Nanobody substitutions against a DUF4136 protein

The target is a DUF4136 domain-containing protein from a Verrucomicrobiales bacterium.

Target sequence: MKTLLCALLLTATLGCQSGSARVEQLFGGPQTMAALRAPDSTLAWRTSAKFAVKEGTETKGKLADYVILNGPVPVKESISTAIAGLLKKDIYEWNMAKGCEPIPGVAIEYTKGGDKLLIFFCFECDILLTYLNSKRVGGEDFDRIHRALAIEVKKIFTNDPAIQKL

Starting nanobody, numbered sequentially rather than by an antibody scheme: EVQLVESGGGVVQPGGSLRLSCAASGSPVRNSSMAWYRQAPGKQRELVALISFNDRTYSADSVKGRFTISRVNAKDTVYLQMNSLRPEDTALYYCYMYANIRREGDHYWGQGTLVTVSS

Modelled complex:
């Protein structure tokens, strides 16, 4: 069904994407998926949106469009692999309209070669935003993996009360 | 196409109240984050209040306790109740919508409604 639909759309010059092609697009294309599958390194930060941080709070710089509260923290390979395993599956509700203004509490960066895939996670409304080399390339919900993702993130920030409440 | 139309601006004395309205079309308010921004002459545009998709609200410290953002999803309308107005609240007030997280550029702005607070 999906393969036949894609073939028909391609012959009609209309774009058609399978679930795995849509996942690749979310993360910036097939080359960036290599960073997710087999990274050279993985780092994590505690982050927020500037408007959500109390006036006068000291931040530690920025990652893309968001402020750093703490980090980076190296992510163990087992945790990095578990998170990537969740993200690379077709778990996304591609037709859902969700306009939550992001307040991402966690950022995770997968690096391979010269490419940096940076993913922000906002657990308040289960959205993620993807950046390739500091340029926004995608965004989707993660409602279906909220619990599984929270379990792994808790292993990264073990002494963070806000993360441990996820 | 998404359109945001503000109304309710005007001239008011210090200590007075105004209620701004923003009627949205082209995308449902219920699926969006909505906000009011303002810009006074010679200053940068600043966030005044935001109501997120999940009804969580945020306000600038300068208006906290005086301004309240709300929405009525069935009317596709967002409101800013402005109480205890001060001369420094004088600005052009803009409605803002963040309609979709998938790509940059799903941010929409109204044309603004002027609020003047003077004796």
């Amino acid at each position: 069904m999906k393969t036949l639909l894609c073939a028909l759309l391609l012959t009609a010059t209309l774009g058609c994407q399978s679930g795995s092609a849509r996942v690749e697009q979310l993360f910036g294309g097939p080359q960036t998926m290599a960073a997710l599958r087999a990274p050279d390194s993985t780092l994590a930060w505690r982050t927020s949106a500037k408007f959500a941080v109390k006036e006068g709070t000291e931040t530690k710089g920025k990652l893309a469009d968001y402020v750093i509260l703490n980090g980076p923290v190296p992510v163990k390979e087992s945790i990095s692999t578990a998170i990537a395993g969740l993200l690379k599956k077709d778990i996304y509700e591609w037709n859902m309209a969700k306009g939550c203004e992001p307040i991402p509490g966690v950022a995770i960066e997968y690096t391979k070669g010269g490419d940096k895939l940076l993913i922000f996670f906002c657990f308040e409304c289960d959205i993620l935003l993807t950046y390739l080399n500091s340029k926004r390339v995608g965004g989707e919900d993660f409602d279906r993996i909220h619990r599984a993702l929270a379990i792994e993130v808790k292993k990264i920030f073990t002494n963070d009360p806000a993360i441990q409440k996820l | 196409e998404v359109q945001l139309v503000e109304s309710g601006g005007g001239v008011v004395q210090p200590g007075g109240s105004l209620r701004l309205s923003c009627a949205a079309s082209g995308s449902p308010v219920r699926n969006s984050s909505m906000a009011w921004y303002r810009q006074a002459p010679g200053k940068q545009r600043e966030l005044v209040a935001l109501i997120s998709f999940n009804d969580r609200t945020y306000s600038a410290d300068s208006v906290k306790g005086r301004f309240t953002i709300s929405r009525v999803n069935a009317k596709d309308t967002v409101y800013l109740q402005m109480n205890s107005l001060r001369p420094e609240d004088t600005a052009l007030y803009y409605c803002y919508m963040y309609a979709n997280i998938r790509r940059e550029g799903d941010h929409y702005w109204g044309q603004g409604t002027l609020v003047t607070v003077s004796s």

All structures and changes in binding here are computed, not measured.

How does the nanobody's Arg103 to Gly mutant fare against the target, compared with the starting baseline?

Prediction: It fares worse. Arg103, in CDR3, has no lasting target contact, yet the mutant cannot be placed reliably. Contacts do not explain this, though glycine may loosen the loop.

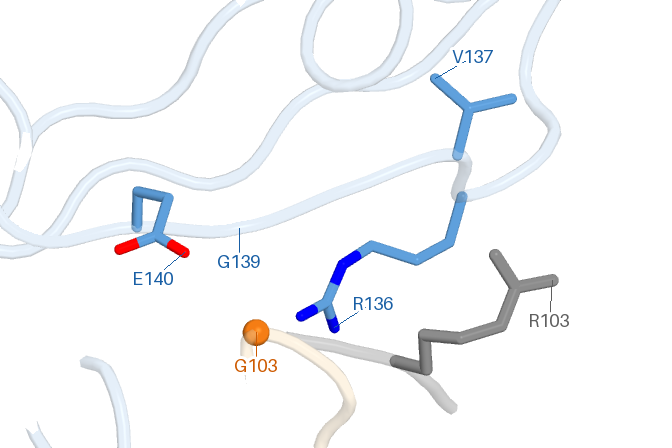
Arg103 to Gly overlaid on the baseline pose, with the old side chain gray, the new residue orange and target residues, including Arg136 and Glu140, blue. In every panel, a dashed line is a polar contact in that particular model; a bond that most other predictions lack is treated as absent in the text.

Is Gly105 to Phe, in CDR3, expected to strengthen or weaken the complex?

Prediction: It weakens it. Gly105 makes no steady contact, and the mutant's position is uncertain. The loop may need glycine's small size or flexibility.

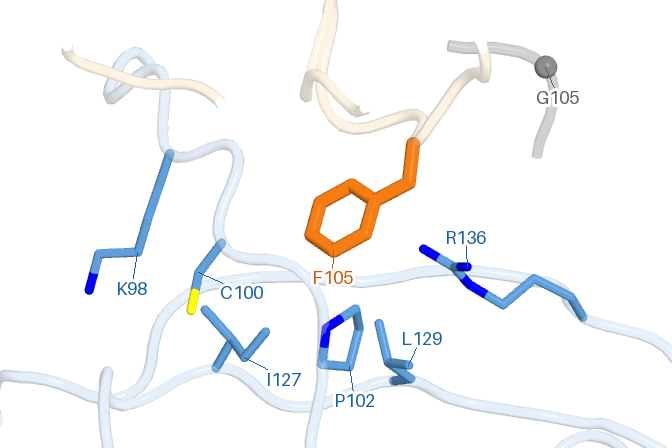
Gly105 to Phe overlaid on the baseline pose, near target Ile127, Leu129 and Arg136.

In which direction does Ser33 to Leu, in CDR1, shift predicted affinity?

Prediction: Downward; affinity likely drops. Ser33 hydrogen-bonds to the backbone of target Gly99 and Glu101 and rests against Glu101. Leucine gives no dependable pose, perhaps because it is bulkier and lacks a hydroxyl.

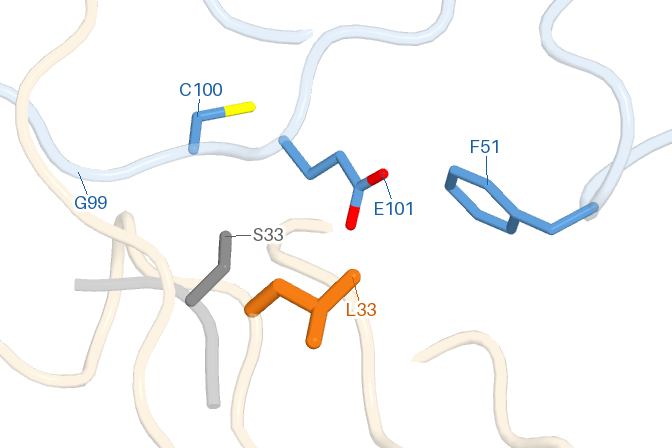
Ser33 to Leu beside target Gly99, Cys100 and Glu101.

How does the CDR3 mutant Tyr98 to Gly compare with the baseline?

Prediction: It fares worse. Tyr98 lies against target Cys100, Glu101 and Pro102. The mutant has no convincing placement, probably because that packing surface is gone.

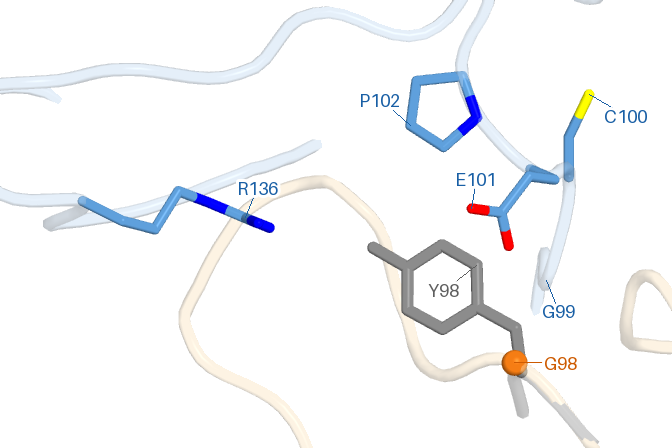
Tyr98 to Gly overlaid on the baseline pose, near target Cys100, Glu101 and Pro102.

Does Tyr58 to Val, in CDR2, strengthen or weaken the modelled complex?

Prediction: It weakens it. Tyr58 covers a hydrophobic patch of target Phe51, Ala52 and Ile103. Valine is probably too short to span it, and the pose becomes uncertain.

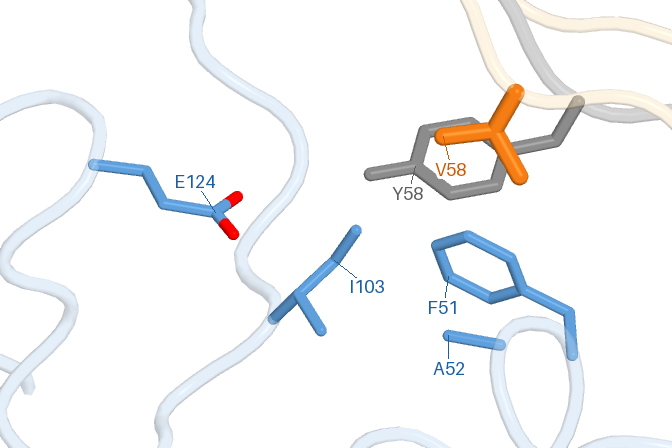
Tyr58 to Val with target Phe51, Ala52 and Ile103.

Which way is His107 to Tyr, in CDR3, expected to move affinity?

Prediction: Upward; affinity likely rises. Neither residue keeps contact with the target, so contacts do not explain the gain. Tyr107 joins the baseline.

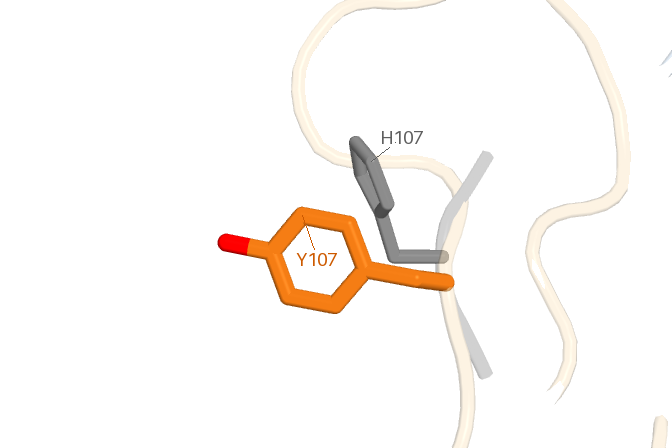
His107 to Tyr, with no target residue close enough to draw.

How does Leu50 to Pro, in CDR2, fare against this new baseline?

Prediction: It fares far worse. Leu50 sits against target Phe51 and Glu101, whereas the mutant finds no reliable fit. Proline lacks a backbone NH and may distort the strand supporting CDR2.

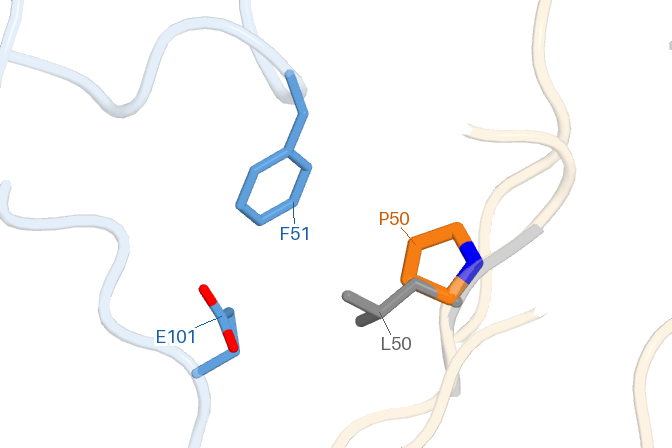
Leu50 to Pro overlaid on the baseline pose, near target Phe51 and Glu101.

Does Ser52 to Tyr, in CDR2, make the predicted complex stronger or weaker?

Prediction: Weaker. Ser52 only grazes target Cys100, Glu101 and Cys125. Tyrosine leaves the binding mode unresolved, suggesting that the gap cannot hold a large ring.

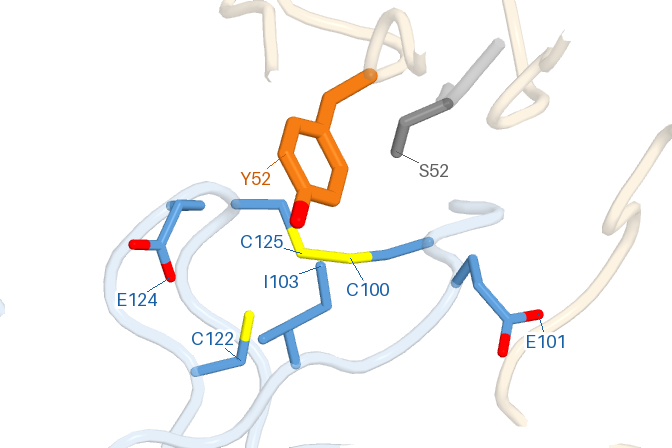
Ser52 to Tyr near target Cys100, Glu101 and Cys125.

In which direction does Arg102 to Trp, in CDR3, shift computed affinity?

Prediction: Sharply downward. Arg102 hydrogen-bonds to the backbone of target Glu93 and Met96 and lies against target Glu140, forming a salt bridge. The mutant has no trustworthy pose, plausibly because tryptophan lacks arginine's charge and multiple donors.

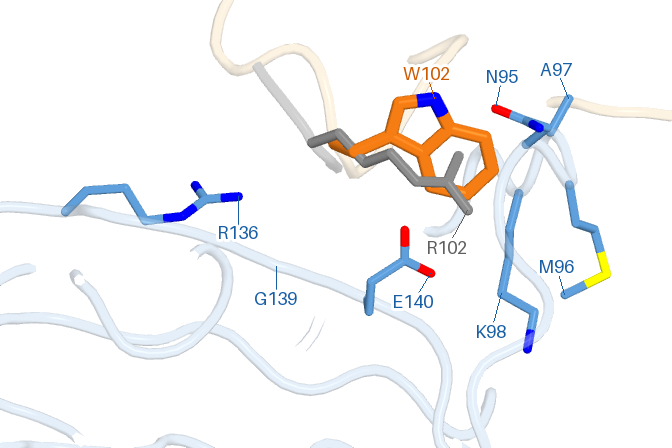
Arg102 to Trp with target Met96 and Glu140.

How does the CDR3 substitution Asn100 to His fare relative to the baseline?

Prediction: It fares worse. Asn100 merely brushes target Lys98 and Gly99, and the mutant's placement is doubtful. Such light contacts explain little, though asparagine may help shape the loop.

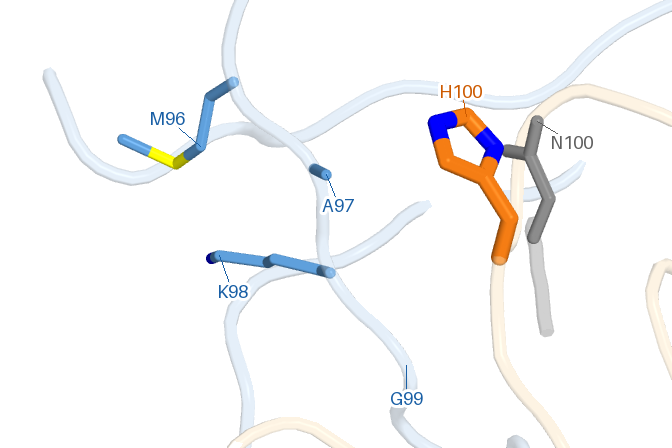
Asn100 to His beside target Lys98 and Gly99.

Is Asn54 to Trp, in CDR2, expected to strengthen or weaken the complex?

Prediction: It weakens it greatly. Asn54 lies just within reach of target Glu124 and Cys125. No clear pose emerges with tryptophan, which may crowd the target or strain the CDR2 turn.

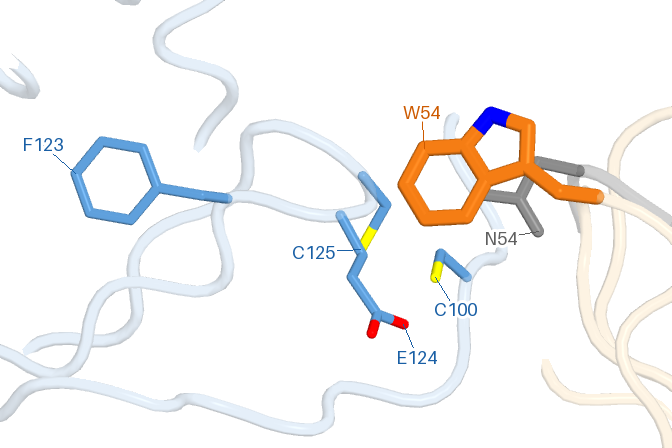
Asn54 to Trp near target Phe123, Glu124 and Cys125.

Which way does Phe53 to Ala, in CDR2, move predicted affinity?

Prediction: Downward; affinity likely drops. Phe53 presses against target Lys98 and Cys100. Alanine probably offers too little nonpolar surface to replace the ring, and the arrangement becomes uncertain.

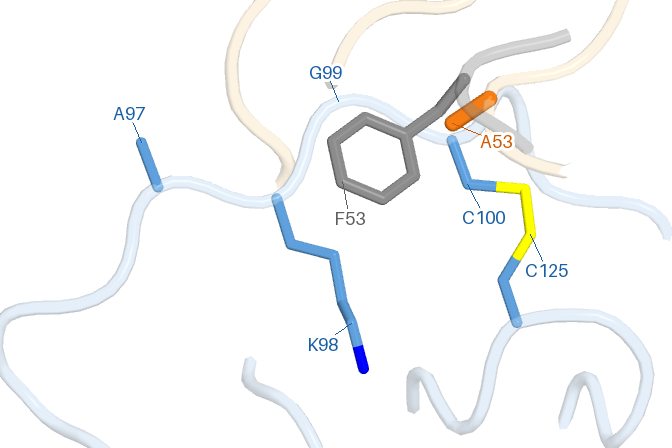
Phe53 to Ala with target Lys98, Gly99 and Cys100.

How does Glu104 to Tyr, in CDR3, compare with the baseline?

Prediction: It fares worse. Glu104 rests against target Arg136, which tyrosine only skims. Looser packing may be responsible, along with the loss of a negative charge near that arginine.

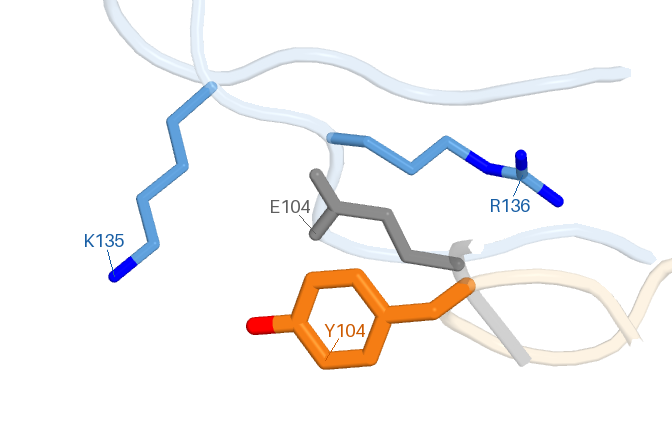
Glu104 to Tyr near target Lys135 and Arg136.

Does Ser52 to Asn, in CDR2, strengthen or weaken the modelled complex?

Prediction: It strengthens it. Where serine makes only glancing contact, asparagine packs against target Glu101 and hydrogen-bonds to its backbone. Its amide seems to reach across the gap without tyrosine's bulk. Asn52 joins Tyr107 in the baseline.

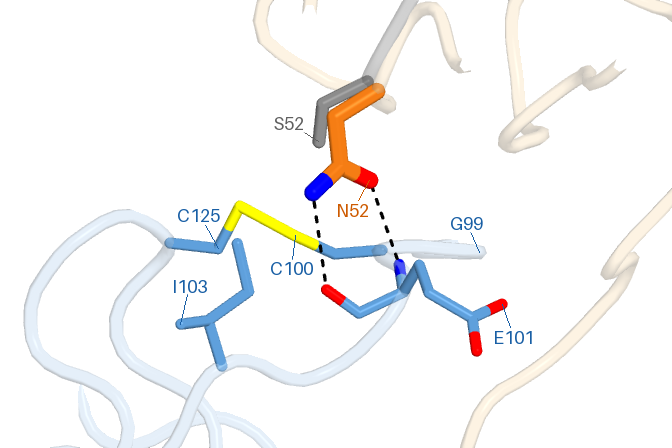
Ser52 to Asn beside target Cys100, Glu101 and Cys125.

In which direction is Tyr98 to Phe, in CDR3, expected to shift affinity?

Prediction: Upward; affinity likely rises. Phenylalanine keeps the packing with target Cys100, Glu101 and Pro102 and extends it to Gly99. Together with the glycine mutant, this suggests that the ring matters and settles better without its hydroxyl. Phe98 is carried forward.

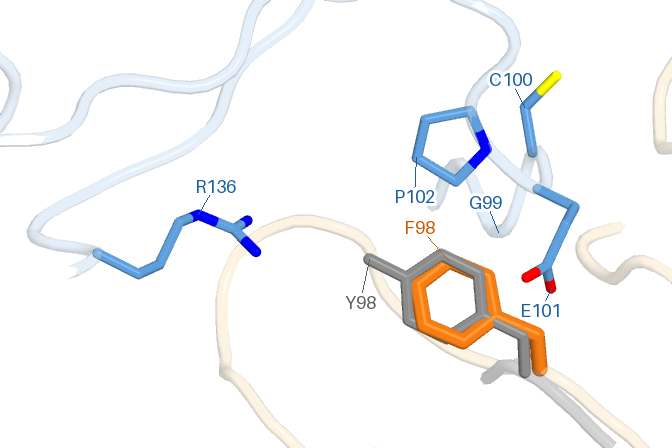
Tyr98 to Phe with target Gly99, Cys100, Glu101 and Pro102.

How does Ser33 to Thr, in CDR1, fare against the updated baseline?

Prediction: It fares worse. Threonine keeps serine's hydrogen bonds to target Gly99 and Glu101 and its packing against Glu101, so the contacts leave the loss unexplained. The extra methyl may strain a close fit.

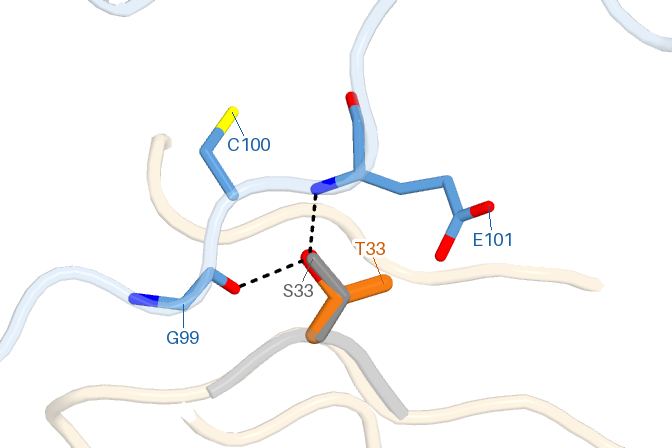
Ser33 to Thr near target Gly99, Cys100 and Glu101.

Does Ser33 to Tyr, in CDR1, make the computed complex stronger or weaker?

Prediction: Much weaker. Serine's close hydrogen bonding with target Gly99 and Glu101 gives way to an unresolved pose. Leucine, threonine and tyrosine all lose here, which suggests little room beyond serine.

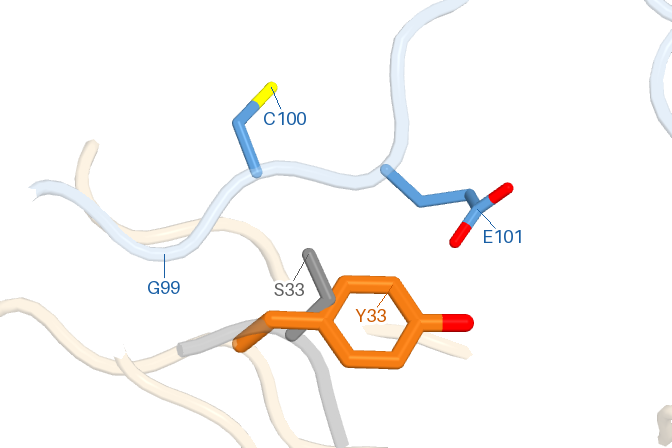
Ser33 to Tyr beside target Gly99, Cys100 and Glu101.

The best design overall combines Ser52 to Asn, Tyr98 to Phe and His107 to Tyr. It is predicted to fare far better than the starting nanobody, and its interface is modelled with moderate confidence.

Final sequence: EVQLVESGGGVVQPGGSLRLSCAASGSPVRNSSMAWYRQAPGKQRELVALINFNDRTYSADSVKGRFTISRVNAKDTVYLQMNSLRPEDTALYYCYMFANIRREGDYYWGQGTLVTVSS

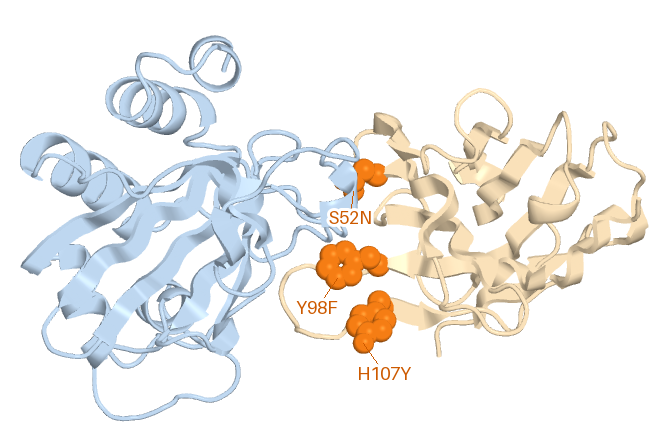
The final complex, with the target pale blue, the nanobody pale orange and its substituted Asn52, Phe98 and Tyr107 side chains as orange spheres.

The predictions favor a binder that fits closely along the target loop from Lys98 to Pro102. Nanobody Asn31 and Ser33 pair backbone to backbone with target Gly99, as nanobody Ile101 does with target Lys98. Around this loop, the preferred binder side chains are a small serine at 33, a hydrogen-bonding asparagine at 52, leucine at 50 and phenylalanine at 53 and 98. Nanobody Tyr96 adds a hydrogen bond to target Glu101.

Further out, the predictions favor nanobody Tyr58 on the target's Phe51, Ala52 and Ile103 patch, nanobody Arg102 opposite target Glu140, and nanobody Glu104 beside target Arg136. Nanobody Arg56 also forms a salt bridge with target Glu124, though no mutant tests it. In CDR3, Arg103, Gly105 and Tyr107 are preferred to the alternatives tried, despite having no steady target contact.

In the binder, the predictions disfavor enlarging Ser33, removing the rings at 53, 58 or 98, placing proline at 50, and trading the charges at 102 or 104 for aromatics. They also disfavor rings at the lightly touching positions 52, 54 and 100, where the one substitution that helps is a modest polar extension to the target's backbone.